Mutating a nanobody against alkylmercury lyase

The target was alkylmercury lyase from Mycobacteriaceae.

Target sequence: MRVEILSSSDCPNAAAAHELLVDCLAVLGIDTAIVERVGPFPSPSVLIDGTDVMCPDQPPTGDFCRLDLPTRELIFAALRRAVAAES

Starting nanobody, numbered sequentially along the chain: QVQLQESGGGLVQAGDSLRLSCAASGRDLNLPYMGWFRQAPGKEREFVAGISLSTGLEHYADFVKGRFTISRDNVKNTVYLQMNSLKPEDTAVYYCAAVEITRDGGQIRLRRYWGQGTQVTVSS

All structures, and all verdicts on whether a mutation strengthened, weakened or maintained binding, were computed rather than measured.

1. The first candidate, with T55P in the binder's CDR2 and V99L in its CDR3, was disfavored by the calculation relative to the starting design. Neither molecule could be placed reliably on the target, so no contacts explained the difference. The starting design remained the incumbent, the best design so far and the parent of the next candidate.

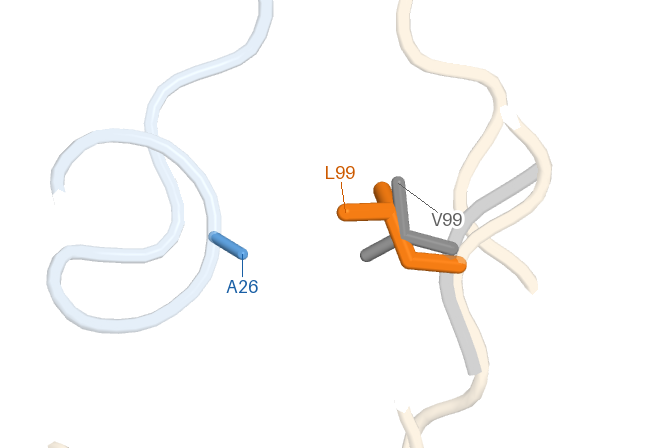
Binder mutation V99L is shown near target A26, with the old side chain in gray, the new one in orange and the target in blue. Only one of the repeated predictions is pictured each time, with dashes for its possible hydrogen bonds; the discussion ignores those that don't recur across predictions.

2. L57F in CDR2 and L110Q in CDR3 were disfavored as a pair. One leucine became aromatic and the other polar, but the binding mode remained uncertain, leaving no structural basis for blaming either.

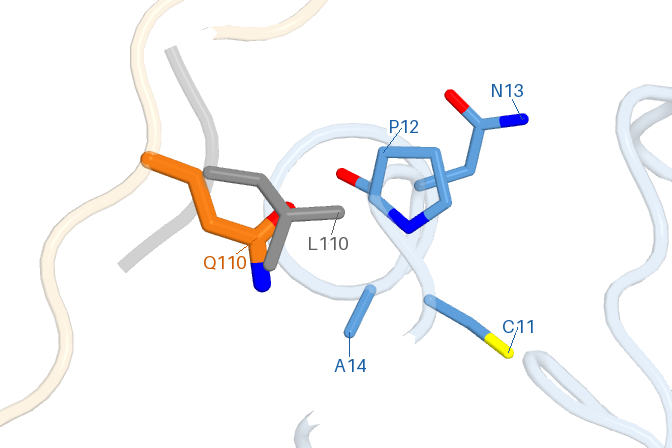
L110Q is shown with target C11, P12, N13 and A14, the old binder superimposed on the new pose.

3. Two CDR3 mutations, V99I and G106K, were also disfavored. They enlarged a hydrophobic side chain and replaced a flexible glycine with a positively charged residue. Again there was no trustworthy complex to interpret.

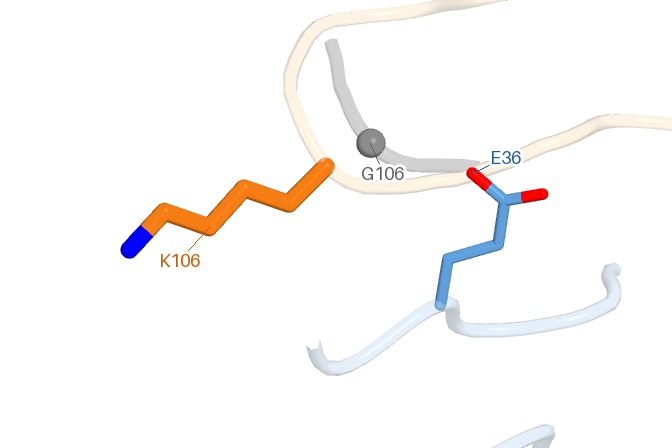
G106K is shown with target E36.

4. Q107I and I108D, neighbors in CDR3, made a candidate that the calculation disfavored. In effect, an isoleucine moved back one place and an acid took its former position. With the docking still unresolved, the cause was unclear.

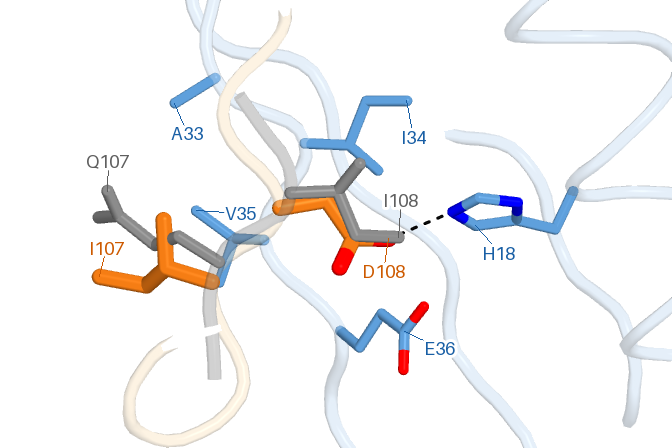
Q107I and I108D are shown with target H18 and A33 through E36.

5. Y33F in CDR1, together with I101F, G106L and R112K in CDR3, came out about even with the incumbent. This candidate did, however, adopt a defined position on the target. Binder F33 lay against target helix residues D23, A26 and V27, while F101 met V22 on the same helix. Binder L106 formed a main-chain hydrogen bond with target strand residue E36, and K112 only grazed G29 and D31 in a target loop. A describable interface had not brought better predicted binding, and the mutations were not kept.

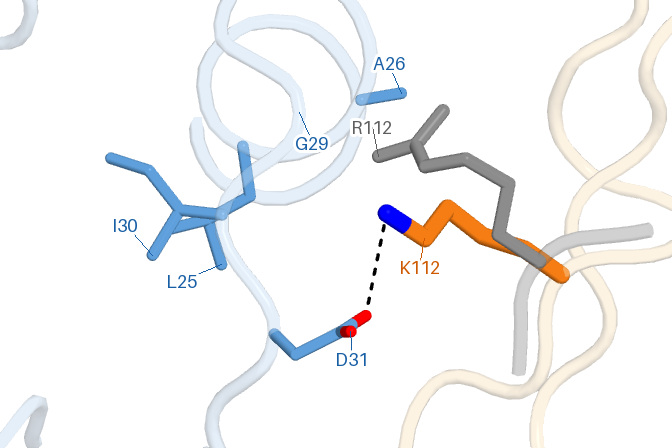
R112K is shown with target L25, A26, G29, I30 and D31.

6. Y33F paired with G106N was strongly favored over the starting design and became the incumbent. Where the parent had no dependable placement, binder F33 now rested on target D23, A26 and V27, and the backbone of N106 hydrogen-bonded to that of target E36. Phenylalanine plausibly suited the nonpolar alanine and valine because it offered a ring with no hydroxyl to bury. Yet candidate 5 had made these same contacts without an overall gain, so they could not be the whole explanation. Asparagine at 106 may have helped, or that candidate's other mutations may have canceled a benefit.

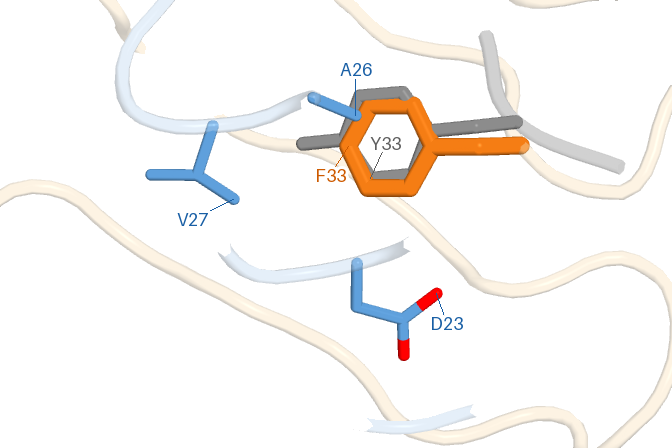
Y33F is shown with target D23, A26 and V27.

7. The calculation favored I101V with I108Y, and both CDR3 mutations were carried forward. Although smaller, binder V101 packed against target V22, which isoleucine had only brushed. Y108 preserved its predecessor's packing on target H18 and E36 and its main-chain hydrogen bond to I34. An aromatic ring with a polar tip may have suited that histidine and glutamate better, though the two mutations were not tested separately. Elsewhere, binder Q107 gained contact with target V35, and R112 lost a hydrogen bond to the backbone of target L25.

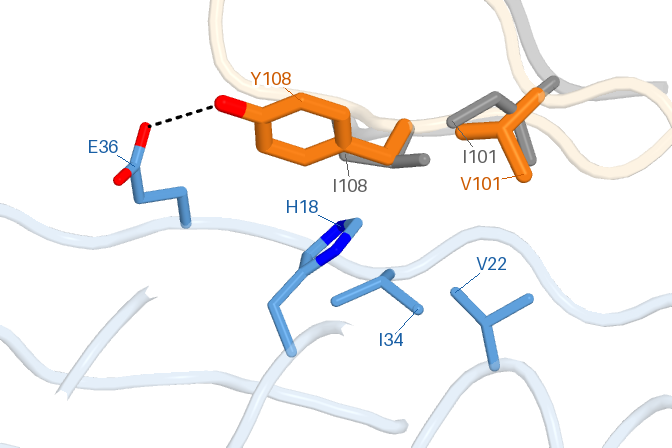
I108Y and I101V are shown with target H18, V22, I34 and E36.

8. R103H and L110F, both in CDR3, were disfavored against the new incumbent. Binder R103 had formed a salt bridge with target E36, which the shorter, mostly neutral histidine scarcely reached. F110 retained leucine's contacts with target L25 and I34 and added V22 and D31, while binder Y108 also settled against I34. More contact thus did not mean better predicted binding. The lost charge pair, an awkward fit of the larger ring, or both could have been responsible.

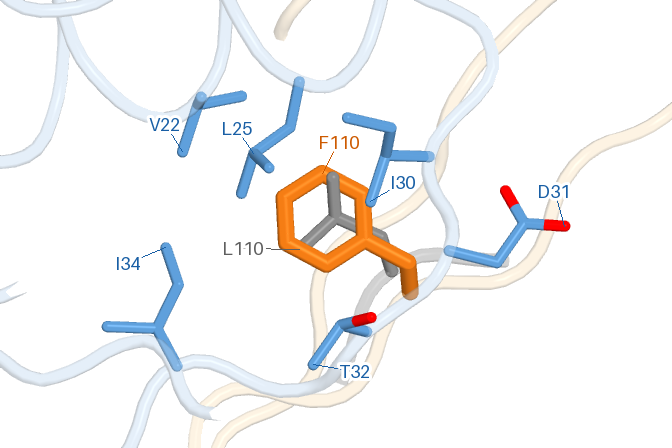
L110F is shown with target V22, L25, I30, D31, T32 and I34.

9. T55S in CDR2, with D104R, Q107I and R112T in CDR3, was favored, and all four passed into the incumbent. Binder R112 had lain across target A26 and G29, hydrogen-bonded to the A26 backbone and formed a salt bridge with D31. The compact T112 instead hydrogen-bonded to target D31 through both its backbone and its side chain. S55 had less contact with target E19 than before, I107 only skimmed target A33 to V35 where glutamine had packed on V35, and position 104 made no lasting contact in either form.

Other binder residues shifted too. N106 gained a hydrogen bond to the backbone of target E36, and L110 gained packing on target V22 and a main-chain bond with T32. Binder E58 and H59 let go of target R72, and R103 lost its salt bridge to E36. Closer pairing of CDR3 along the target chain may have outweighed these losses, but no single mutation could be credited.

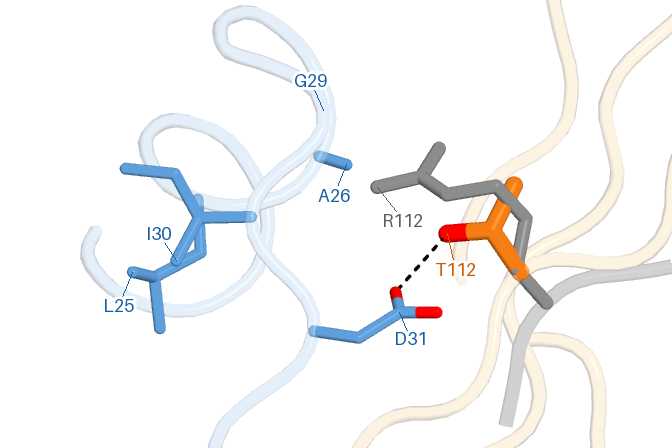
R112T is shown with target L25, A26, G29, I30 and D31.

10. P32A in CDR1, S54R and L57I in CDR2, and L110V in CDR3 together made little difference to the calculation, and the incumbent stayed. Binder A32 largely withdrew from target V22. V110 also lost V22, but still packed on target L25 and I34 and kept the backbone bond to T32. Position 54 exchanged a faint contact with target E19 for one with H18, and position 57 gave up marginal contacts with target L20 and D23. A smaller aliphatic residue at 110 appeared tolerable.

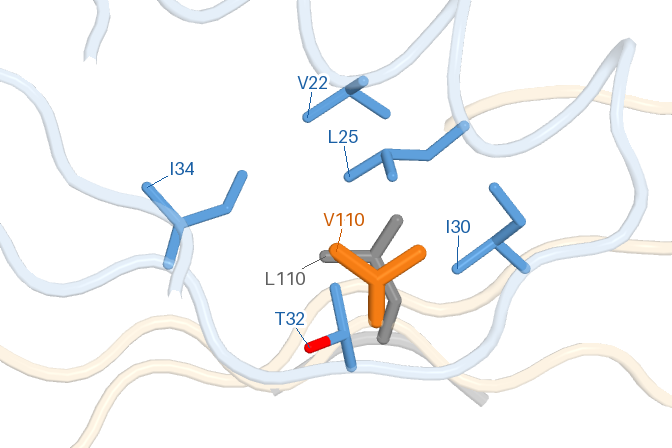
L110V is shown with target V22, L25, I30, T32 and I34.

11. The CDR2 mutations S52D, S54T and L57F, combined with Y108P in CDR3, were strongly disfavored. Binder S52 had hardly touched target D23, whereas aspartate pressed against it and placed a negative charge near both D23 and E19. P108 retained a backbone bond with target I34 and packing on E36, but lost tyrosine's contact with H18 and hydrogen bond to E36. Binder N106 also lost a hydrogen bond to that glutamate's backbone, although R103 regained its salt bridge. T54 stayed peripheral, and F57 reached target R72. Charge repulsion and the exchange of tyrosine for a rigid proline were the likeliest causes, in unknown proportions.

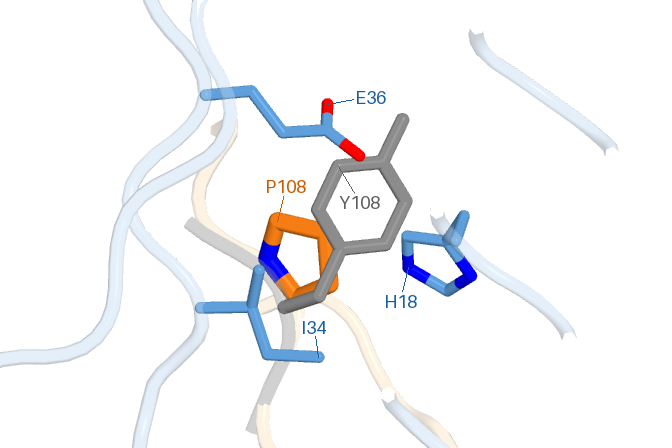
Y108P is shown with target H18, I34 and E36.

12. I107V with R111T in CDR3 was neither favored nor disfavored, and was not adopted. Before and after, binder position 107 only brushed target A33, I34 and V35, and position 111 did the same at target D31. Such loosely engaged side chains probably had little to lose. The hydrogen bond from binder Y108 to target E36 disappeared without evident cost.

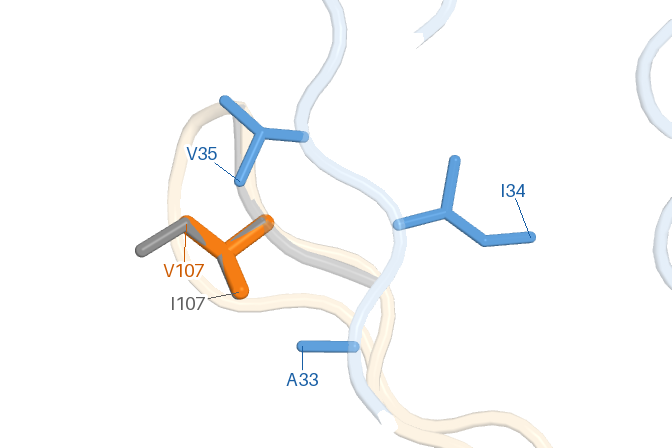
I107V is shown with target A33, I34 and V35.

13. The calculation disfavored the CDR3 pair V99R and L110H. Binder R99 kept valine's contact with target A26 and added a hydrogen bond to the I30 backbone and a salt bridge with D31. H110, however, held only target I34, giving up packing on V22 and L25 and the main-chain bond with T32. A polar ring probably fitted this hydrophobic patch poorly, although the long arginine might have carried its own penalty.

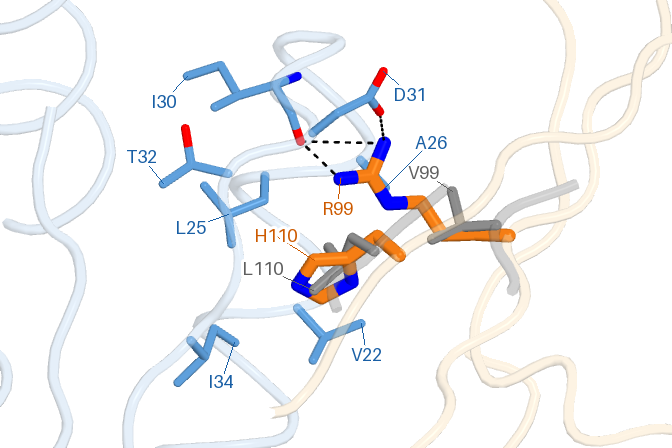
L110H and V99R are shown with target V22, L25, A26, I30, D31, T32 and I34.

14. L53V in CDR2 and R109T in CDR3 left the prediction essentially unchanged, so the incumbent stood. Binder position 53 had no persistent target contact with either side chain. R109 had leaned on target A33, whereas threonine only grazed T32 and A33. Binder framework residue F37 gained contact with target G29, while binder P32 lost target V22. These shifts were apparently minor or offsetting.

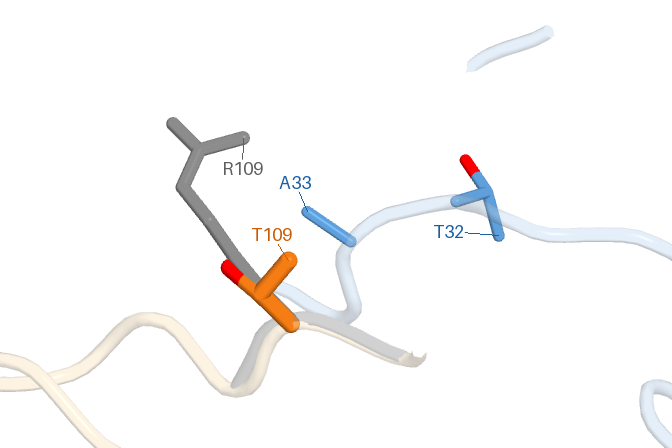
R109T is shown with target T32 and A33.

15. The candidate carrying L31T in CDR1 and S54R in CDR2 was roughly level with the incumbent and was set aside. Binder position 31 had no stable partner on the target before or after. R54, like serine, barely reached target E19 and formed no salt bridge: a nearby opposite charge did not guarantee a pair. Binder P32 again slipped off target V22.

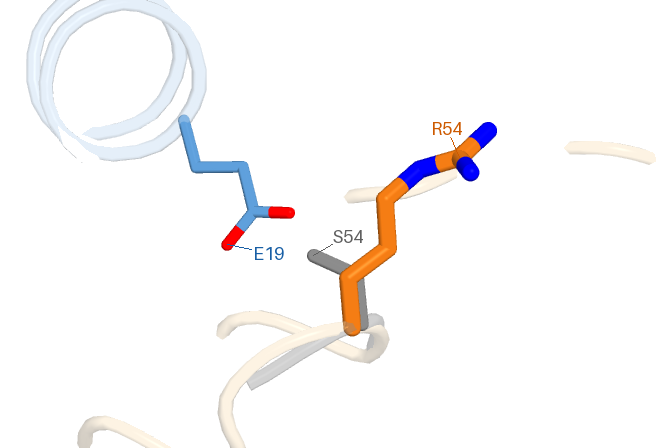
S54R is shown with target E19.

16. I107V and R109V in CDR3 were neutral in the calculation and were not retained. Binder V107 remained in light contact with target A33 to V35, and V109 replaced arginine's packing on target A33 with a glancing touch of T32 and A33. Together with candidate 14, this suggested that position 109 did not need a long, charged side chain.

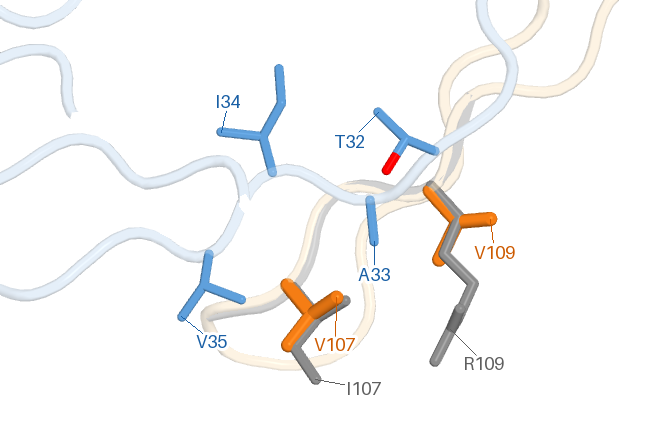
I107V and R109V are shown with target T32, A33, I34 and V35.

17. Combining I107V with L110M produced another near tie, leaving the incumbent in place. Binder V107 stayed at the margin. M110 lost target I34 but preserved packing on V22 and L25 and the backbone bond with T32, consistent with a flexible, nonpolar chain standing in for leucine. Binder P32 lost its contact with target V22, and Y108 its hydrogen bond to target E36, with no clear net effect.

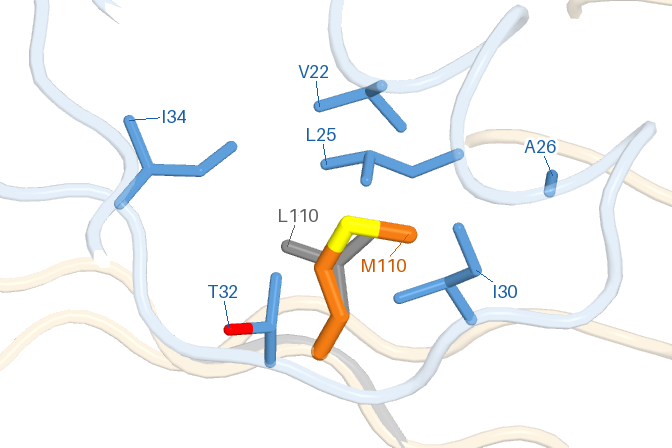
L110M is shown with target V22, L25, A26, I30, T32 and I34.

18. F33Y in CDR1 with L110H in CDR3 was heavily disfavored. In the incumbent, binder F33 had covered target D23, A26 and V27, and L110 had engaged target V22, L25, I34 and the T32 backbone. The candidate could no longer be positioned with confidence at all. Because L110H had still allowed a defined complex in candidate 13, the restored hydroxyl at 33 probably contributed, though V99R in that earlier candidate made the comparison imperfect.

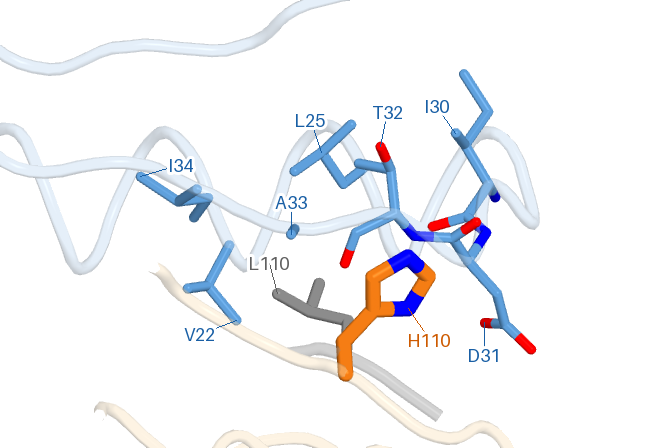
L110H is shown with target V22, L25 and I30 through I34, the variant superimposed on the earlier design's pose.

The best design overall was candidate 9, which the calculation strongly favored over the start. It carried Y33F, T55S, I101V, D104R, G106N, Q107I, I108Y and R112T, and its interface was predicted with confidence.

Final sequence: QVQLQESGGGLVQAGDSLRLSCAASGRDLNLPFMGWFRQAPGKEREFVAGISLSSGLEHYADFVKGRFTISRDNVKNTVYLQMNSLKPEDTAVYYCAAVEVTRRGNIYRLRTYWGQGTQVTVSS

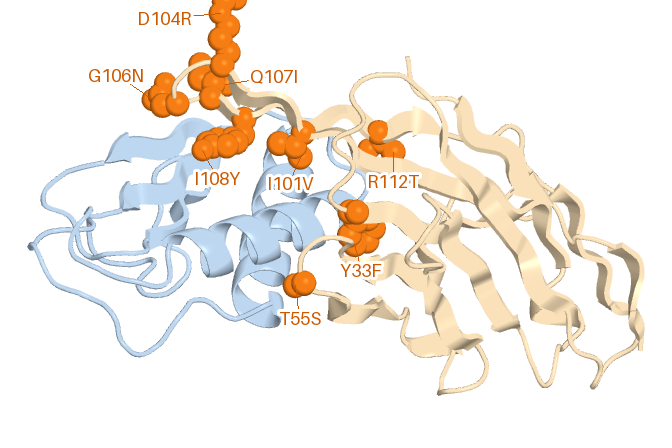
The whole final complex is shown with the target in pale blue, the binder in pale orange and the side chains that differ from the start as orange spheres.

On this target, the predictions favored a binder that covered the helix with mostly nonpolar side chains and ran CDR3 along the adjoining loop and strand. Phenylalanine at binder position 33, on target D23, A26 and V27, was present in every candidate with a defined complex. Around it, binder V99 met target A26, framework F47 met target V27, and H59 packed on target D23 and V27 while hydrogen-bonding to D23. Binder V101 and P32 covered target V22, although the proline's contact seemed dispensable.

Along the loop and strand, binder N106, Y108 and L110 made main-chain hydrogen bonds with target E36, I34 and T32, respectively. The favored designs came to carry small hydrogen-bonding side chains at 106 and 112, for target E36 and D31, and tyrosine at 108, against target H18 and E36. Position 110 appeared to need a nonpolar, nonaromatic residue for target V22, L25 and I34, with valine and methionine tolerated in place of leucine. Binder positions 31, 53, 54, 107, 109 and 111 accepted substitutions with little predicted effect.

The predictions argued against tyrosine at binder position 33, polar or aromatic residues at 110, proline at 108, and an acid at 52 beside target E19 and D23. Because every candidate changed several residues at once, each of these preferences remained an inference from combined mutations.